The starting design was a 91-residue minibinder directed at CopZ, a bacterial copper chaperone.

Starting design: SEEEERRLVRAIQENIRRNQRAVERFRRLLDGGRESRARLEKLLRKQFAQHQNILIAIQMVDPGNPAVPEMLAALEKLKALLEEFQRRIDQ

Target sequence: MENVVLQVQGMSCNHCVQAIEKAVGNLEGVTSVKVRLSEAEVDVAYDSTKVTVEAIKETIDDQGYDVE

Backbone model:
């Protein structure tokens, strides 16, 4: 099990928090997702044998946010 | 609360400014003619998603807030540009 904290810009309200948590949480291998809106962070716990950080980043990018 | 509303409005305004800059960068890529169609389509999809996310956030602001009309006008202008860019890619 691995943990990554991603810096994500463009998150402005609780509805986008829920959208990110749903999209990332639906990835096979992701066990938890926590969006910290005021810190512009997305904290993801995942199984690195099932999903990559790159796939997590792409999922967030596809939602319309800028992942650093 | 009033403080929460002010924070939301400022965050939305910043996201509009970020979107404006991203749309301008996209225009330059489109005009330059060196990006593949697949890459341009992917970038444009992201710009539409960013537009939709901002629109949703504006809906959370009190309609009476004086910033709302200005934010909607800016977003309408950006939407029209994105639609023009889509037409250019589709040609």
């Amino acid at each position: 099990m691995e943990n990554v904290v991603l810096q994500v810009q463009g998150m402005s309200c609780n509805h986008c928090v829920q959208a990110i948590e749903k999209a990332v949480g639906n990835l096979e291998g992701v066990t938890s997702v926590k969006v910290r809106l005021s810190e512009a962070e997305v904290d993801v716990a995942y199984d690195s044998t099932k999903v990559t950080v790159e796939a997590i980043k792409e999922t967030i990018d596809d939602q319309g946010y800028d992942v650093e | 609360s009033e403080e929460e509303e002010r924070r939301l409005v400022r965050a939305i305004q910043e996201n509009i400014r970020r979107n404006q800059r991203a749309v301008e960068r996209f225009r330059r890529l489109l005009d330059g003619g060196r990006e593949s169609r697949a890459r341009l389509e992917k970038l444009l999809r992201k710009q539409f998603a960013q537009h939709q996310n901002i629109l949703i956030a504006i809906q959370m602001v009190d309609p009476g807030n004086p910033a709302v009309p200005e934010m909607l006008a800016a977003l309408e202008k950006l939407k029209a540009l994105l639609e023009e860019f889509q037409r250019r890619i589709d040609q």

The binder met CopZ with its first two helices. From helix 1, N15 hydrogen-bonded to the G10 backbone and to S12 in a target loop, while R18 lay against target Q9 and paired with D66. From helix 2, K42 formed a salt bridge with target E58, and K46 did the same with D61 and D66. Further along, Q50 and N53 covered the target stretch from Q63 to D66, and I56 rested on target H15.

All structures and binding effects described here were computed, not measured. Every mutation was in the binder, and each mutant was built on and compared with the reference, meaning the best design up to that point.

## Mutant 1

G32→A, in helix 1, raised predicted affinity. Neither residue made lasting contact with CopZ, and binder N15 lost its hydrogen bond to target S12, so the contacts did not explain the gain. Alanine favors a helix more than glycine does and may have steadied the fold. This mutant became the reference.

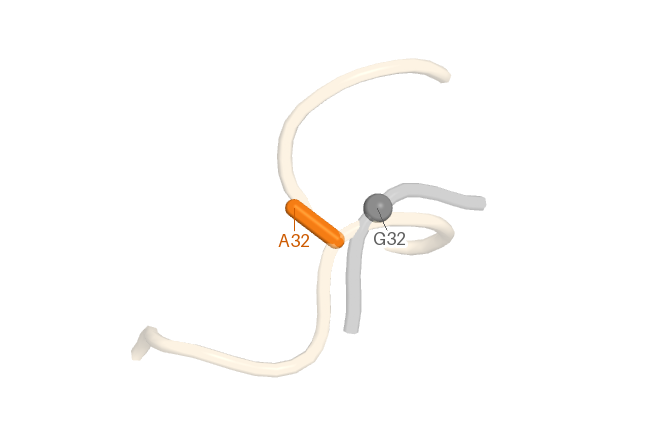
G32→A, with no target residue near enough to draw; close-ups show the old side chain in gray, the new in orange and any target residues in blue. Here and below, any dashes link polar atoms that lie close in one sampled model; the description keeps to bonds found in a majority of the models.

## Mutant 2

E2→P in helix 1 and I54→L in helix 2 together scored far below the reference. Neither original residue had a steady hold on the target, yet the mutant could not be placed reliably on CopZ. The old contacts offered no reason, and the effects of the two mutations could not be separated.

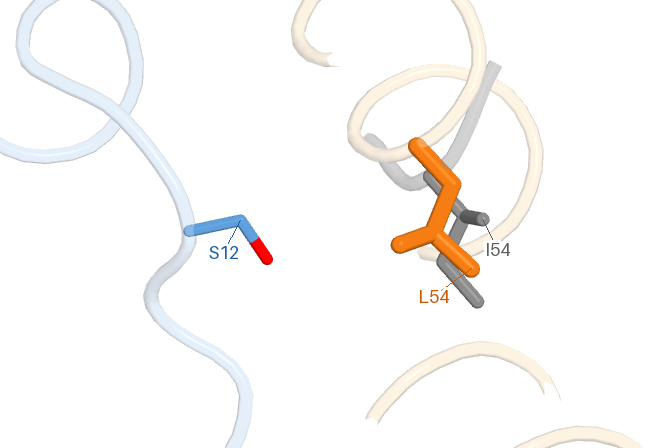
I54→L beside target S12.

## Mutant 3

With R18→Q and K46→R, predicted affinity fell sharply. In the reference, R18 lay against target Q9, while K46 paired with target D61 and D66 and hydrogen-bonded to the Y65 backbone. No dependable complex emerged for the mutant. Glutamine removed a positive charge, whereas arginine kept one in a bulkier form, and either change might have contributed.

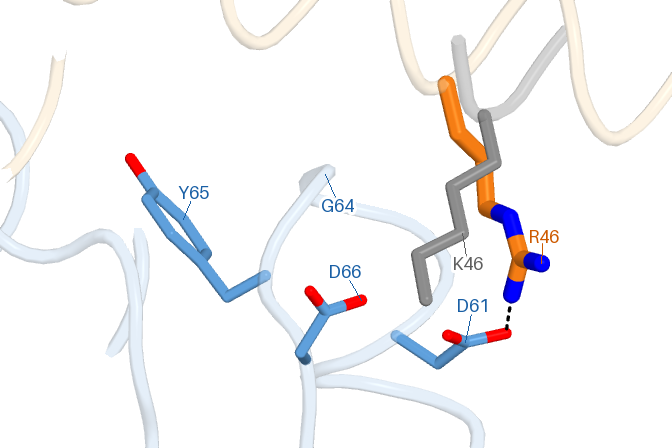
K46→R among target D61, G64, Y65 and D66.

## Mutant 4

The pair N15→D and Q52→E made a much poorer predicted binder. D15 still lay against target G10 and gained a hydrogen bond to S12, but the bond to the G10 backbone was gone. Aspartate lacks the amide hydrogens that asparagine can donate, which may explain that loss. Binder position 52 had no steady contact before or after, although both mutations added negative charge against an acidic target.

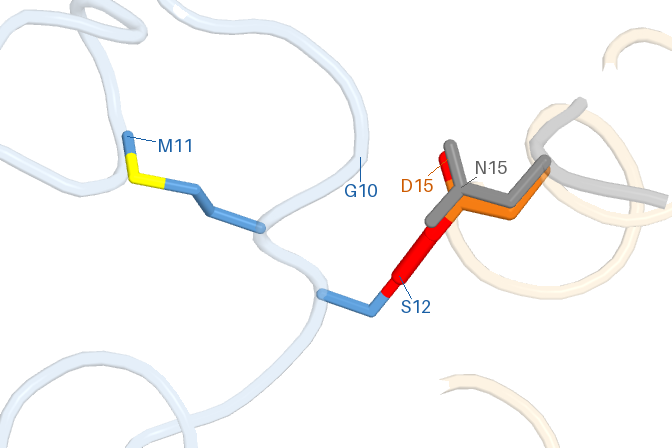
N15→D next to target G10, M11 and S12.

## Mutant 5

A mutant carrying N15→Q, R18→Y, A49→Y and I56→S ranked far worse. Its position on CopZ was uncertain, leaving only the old contacts to interpret. The mutations lengthened the amide at target G10, removed the charge beside Q9 and put a small polar group opposite H15. They also introduced a large ring where binder A49 had just grazed target D62, Q63 and G64. No single cause could be picked out.

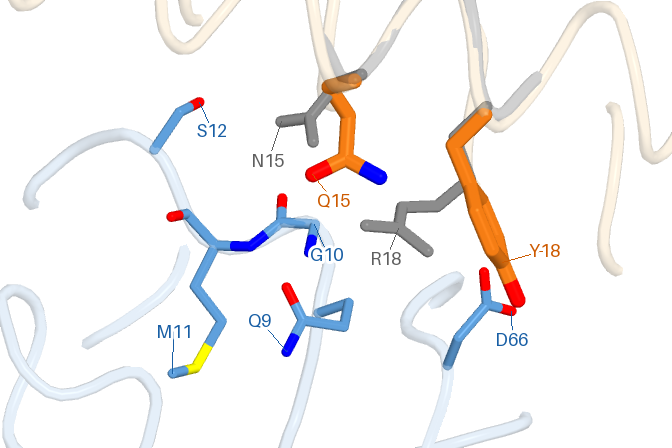
N15→Q and R18→Y laid onto the reference pose, with target Q9, G10, M11, S12 and D66.

## Mutant 6

Combining L8→F, R18→A, I56→M and A57→M left the design much less likely to bind, by the model. Binder L8 and A57 had sat near target C13, and I56 against H15. Larger or longer side chains may have crowded that patch, while alanine at 18 probably could not reach target Q9. The mutant gave no trustworthy arrangement in which to check either idea.

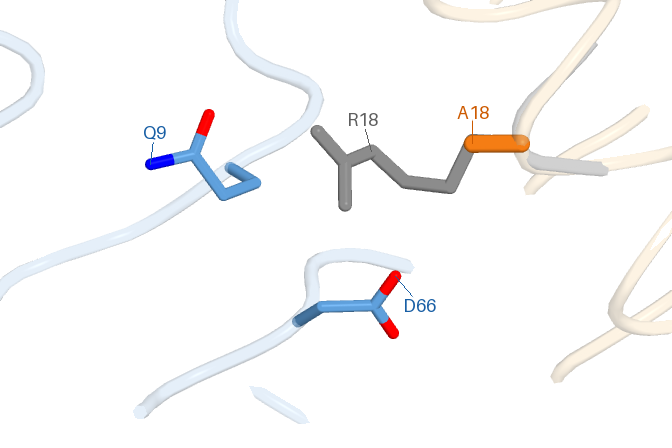
R18→A superimposed on the reference pose, near target Q9 and D66.

## Mutant 7

Predicted affinity dropped steeply with K46→Y and N53→W, both in helix 2. K46 had supplied a positive charge to target D61 and D66, and N53 had hydrogen-bonded to target Y65 and the Q63 backbone. The mutant had no well-defined binding mode. Bulky aromatic rings were plausibly poor substitutes at one or both of these polar sites.

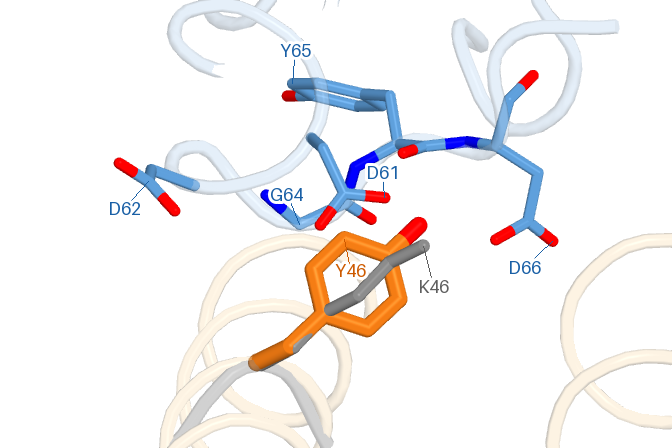
K46→Y laid onto the reference pose, with target D61, D62, G64, Y65 and D66.

## Mutant 8

K46→E alone scored far below the reference. Lysine had lain along target D61 and G64, bonded to the Y65 backbone and bridged D61 and D66. With glutamate there, the binder found no convincing place on CopZ. This isolated position 46 as important, most likely because reversing its charge turned attraction to the aspartates into repulsion.

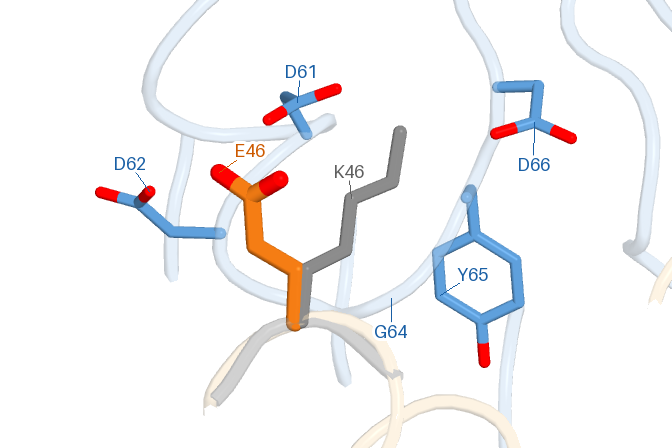
K46→E overlaid on the reference pose, among target D61, D62, G64, Y65 and D66.

## Mutant 9

R18→Q, A49→P, N53→H and A57→H together gave a far poorer predicted binder. The modelled complex was too uncertain to supply new contacts. Proline could have distorted helix 2, and the histidines could have upset the hydrogen bonds to target Q63 and Y65 or crowded C13. Losing the arginine beside target Q9 was another possible cause.

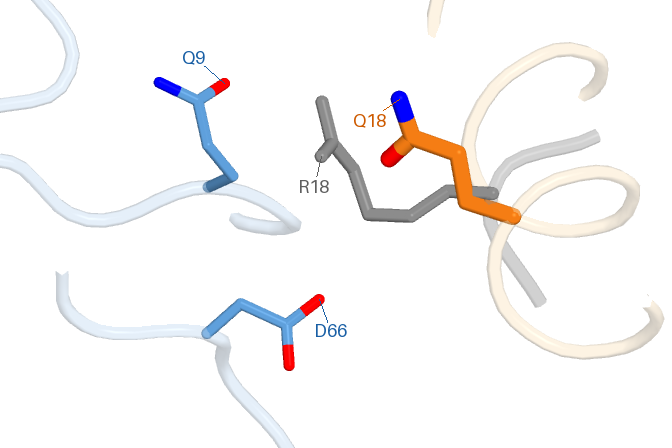
R18→Q laid onto the reference pose, beside target Q9 and D66.

## Mutant 10

N19→E in helix 1 and R39→E in helix 2 together scored above the reference. Neither position held a steady contact with CopZ before or after, so the interface gave no direct explanation. Added negative charge was evidently acceptable here, despite the acidic target. Both mutations joined G32→A in the new reference.

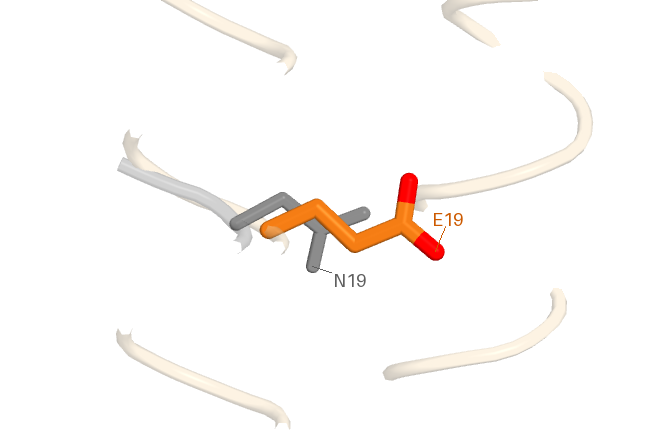
N19→E, with no target residue close enough to be drawn.

## Mutant 11

With L8→V, K46→E, A49→S and A57→I, the design ranked far worse. In the reference, L8 rested on target S12, while A49 lightly touched target D62 to G64 and A57 brushed S12 and C13. The mutant could not be positioned with confidence. The charge reversal facing target D61 and D66 had already been damaging alone and may have been enough, so little could be learned about the other three mutations.

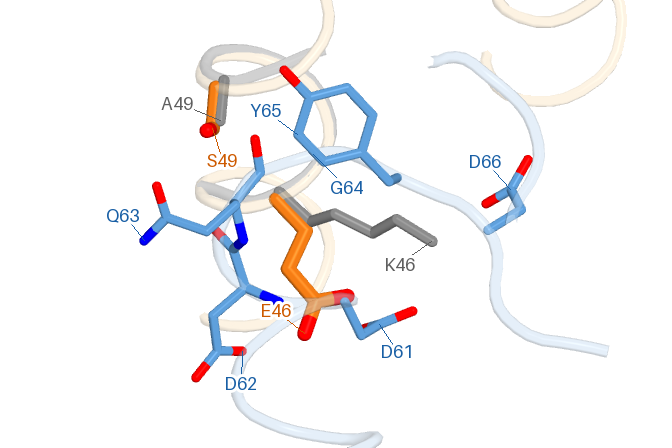
K46→E and A49→S superimposed on the reference pose, with target D61 through D66.

## Mutant 12

E2→P by itself left predicted affinity about the same. Neither residue engaged the target, and proline is often tolerated at the start of a helix. This suggested that mutant 2 had suffered from I54→L or from the pairing, though the reference had changed since then. The proline was not kept.

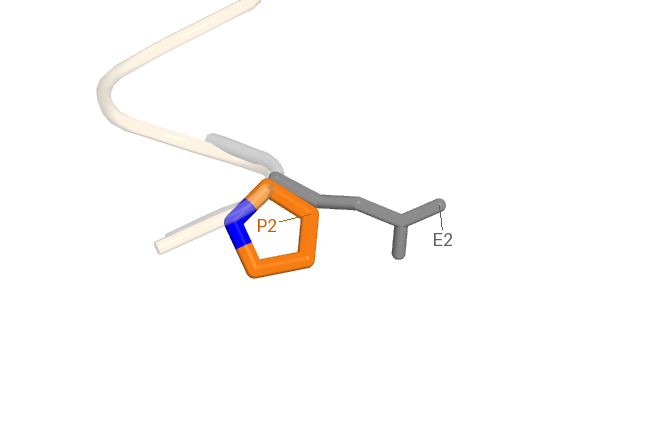
E2→P, with no target residue within drawing distance.

## Mutant 13

The helix 2 mutations K46→R, A49→H, Q50→M and A57→G lowered predicted affinity. R46 preserved the salt bridges to target D61 and D66 and added a hydrogen bond to the D61 backbone, and H49 settled against target Q63. However, M50 only skimmed target G64 and D66, where Q50 had sat snugly on G64. G57, like the alanine before it, brushed target S12 and C13. Looser packing at 50 or a helix weakened by glycine may have outweighed the new contacts.

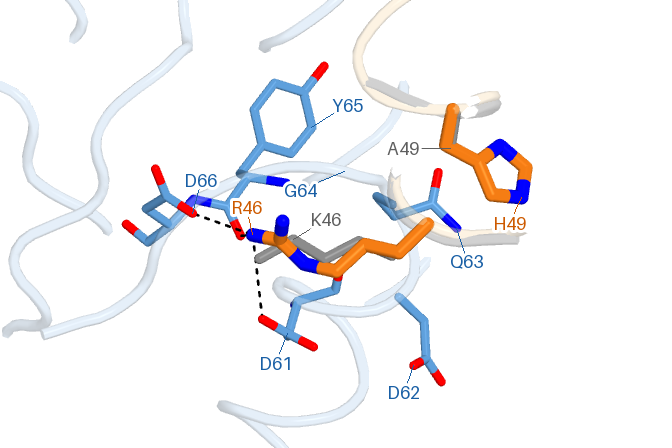
K46→R and A49→H alongside target D61 through D66.

## Mutant 14

E35→L in a binder loop, together with Q47→H in helix 2, ranked worse than the reference. Neither site had a lasting target contact in either form. Elsewhere, binder N15 gained hydrogen bonds to target S12 and the M11 backbone, and binder Q50 gained one to the G10 backbone, while binder L8 lost its packing against S12. These mixed shifts did not clearly account for the decline.

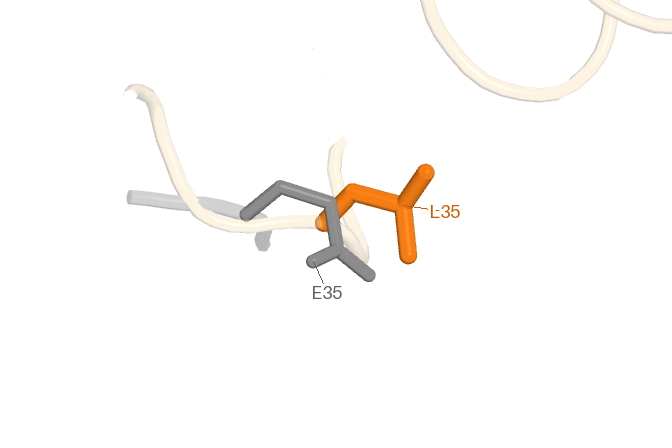
E35→L, with no target residue near enough to show.

## Mutant 15

The model rated N15→T with N53→R as far less likely to bind. These asparagines had hydrogen-bonded to separate parts of the target, N15 to G10 and N53 to Q63 and Y65. No reliable complex formed without them. Threonine may have been too short for the first site, or arginine too long for the second.

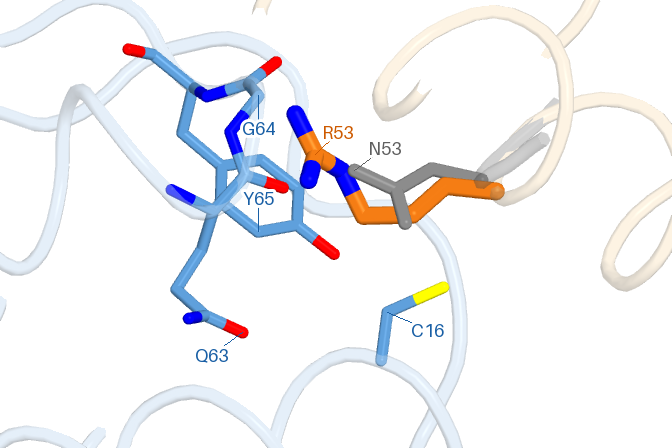
N53→R laid onto the reference pose, with target C16, Q63, G64 and Y65.

## Mutant 16

On its own, Q47→H caused a large fall in predicted affinity. Position 47 again made no steady contact. New hydrogen bonds ran from binder N15 to target S12, from K46 to the target D61 backbone and from Q50 to the target G10 backbone, while L8 no longer rested on S12. The contacts left the size of the fall unexplained. The milder decline in mutant 14 suggested that E35→L had partly offset the histidine.

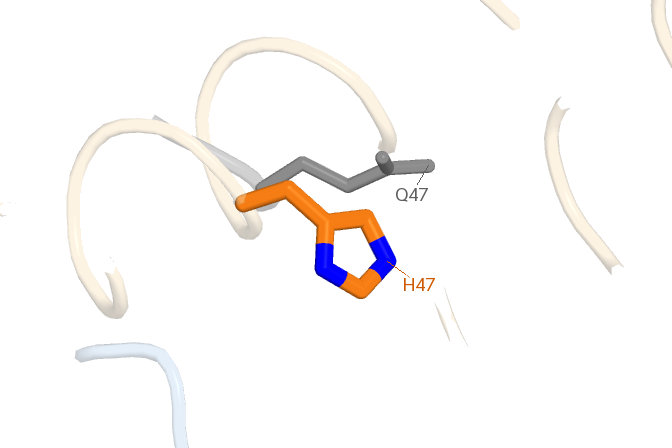
Q47→H, with no target residue close enough to appear.

## Mutant 17

A11→V, K42→N, N53→H and I56→V together scored far below the reference. Each original residue had engaged the target: A11 at S12, K42 at E58, N53 at Q63 and Y65, and I56 at H15. The mutant's placement was unresolved. Loss of the salt bridge, altered hydrogen bonding and a poorer fit of the valines were all plausible causes.

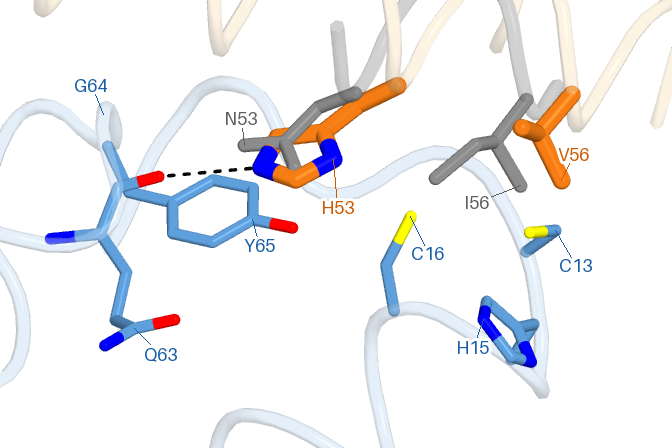
N53→H and I56→V near target C13, H15, C16, Q63, G64 and Y65.

## Mutant 18

With R17→A, E35→L, Q47→H and I54→L, predicted affinity rose. Positions 17, 35 and 47 still had no steady target contact, and L54 made a new but glancing one with target S12. Binder N15 gained hydrogen bonds to target S12 and the M11 backbone, K46 gained one to the target D61 backbone, and L8 lost its packing on S12.

Similar shifts had accompanied the declines in mutants 14 and 16, so they did not explain the gain. Relative to mutant 14, the difference lay in R17→A, I54→L or both, perhaps through how the helices sat together. All four mutations were carried forward.

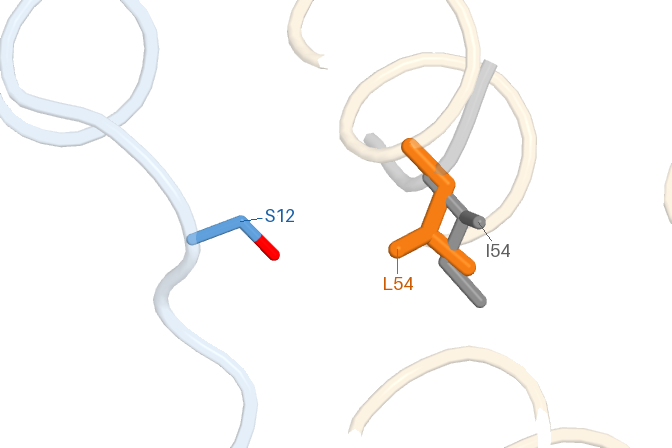
I54→L next to target S12.

## The final design

Mutant 18 was the best design overall. It ranked far better than the start, and its interface was predicted with confidence.

Final sequence: SEEEERRLVRAIQENIAREQRAVERFRRLLDAGRLSRAELEKLLRKHFAQHQNLLIAIQMVDPGNPAVPEMLAALEKLKALLEEFQRRIDQ

It carried R17→A, N19→E, G32→A, E35→L, R39→E, Q47→H and I54→L. All the original interface residues survived, and among the new side chains only L54 touched CopZ, and then lightly.

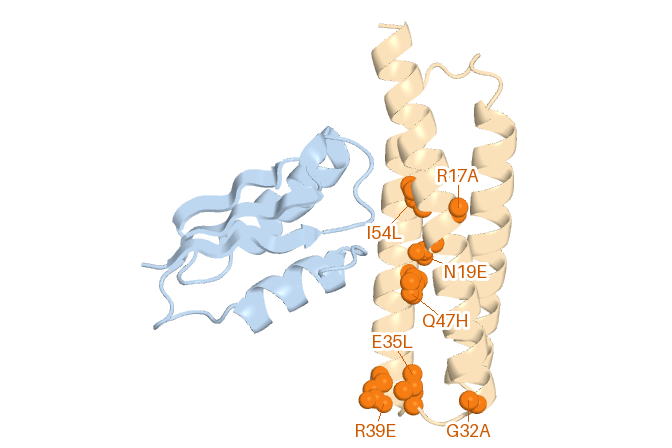
The whole final complex, with the target in pale blue, the binder in pale orange and side chains that differ from the start as orange spheres.

## What CopZ wants from a binder

The predictions favored positive side chains facing the target's acidic patch. In the final design, binder K46 paired with target D61 and D66, K42 with E58 and D62, and R18 with D66. The evidence was clearest at 46, where glutamate alone caused a large predicted loss. Arginine could preserve the contacts there, but appeared only in combinations that ranked worse.

Neutral amides suited the target's exposed backbone, with binder N15 bonding along G10 to S12, Q50 to G10, and N53 to Q63 as well as Y65. Nonpolar side chains completed the interface, with binder L8 and the small A57 against target C13, and I56 against H15. These preferences were less certain, because the positions were only ever changed in combination.

The predictions argued against an acid at 46 and, more tentatively, against replacing the interface amides, adding bulk at 49, 53 or 57, or putting proline or glycine within helix 2. They favored keeping the contact residues and varying the positions around them, with each combination judged as a whole: extra hydrogen bonds did not ensure a better rank, and Q47→H, costly alone, was part of the best predicted binder.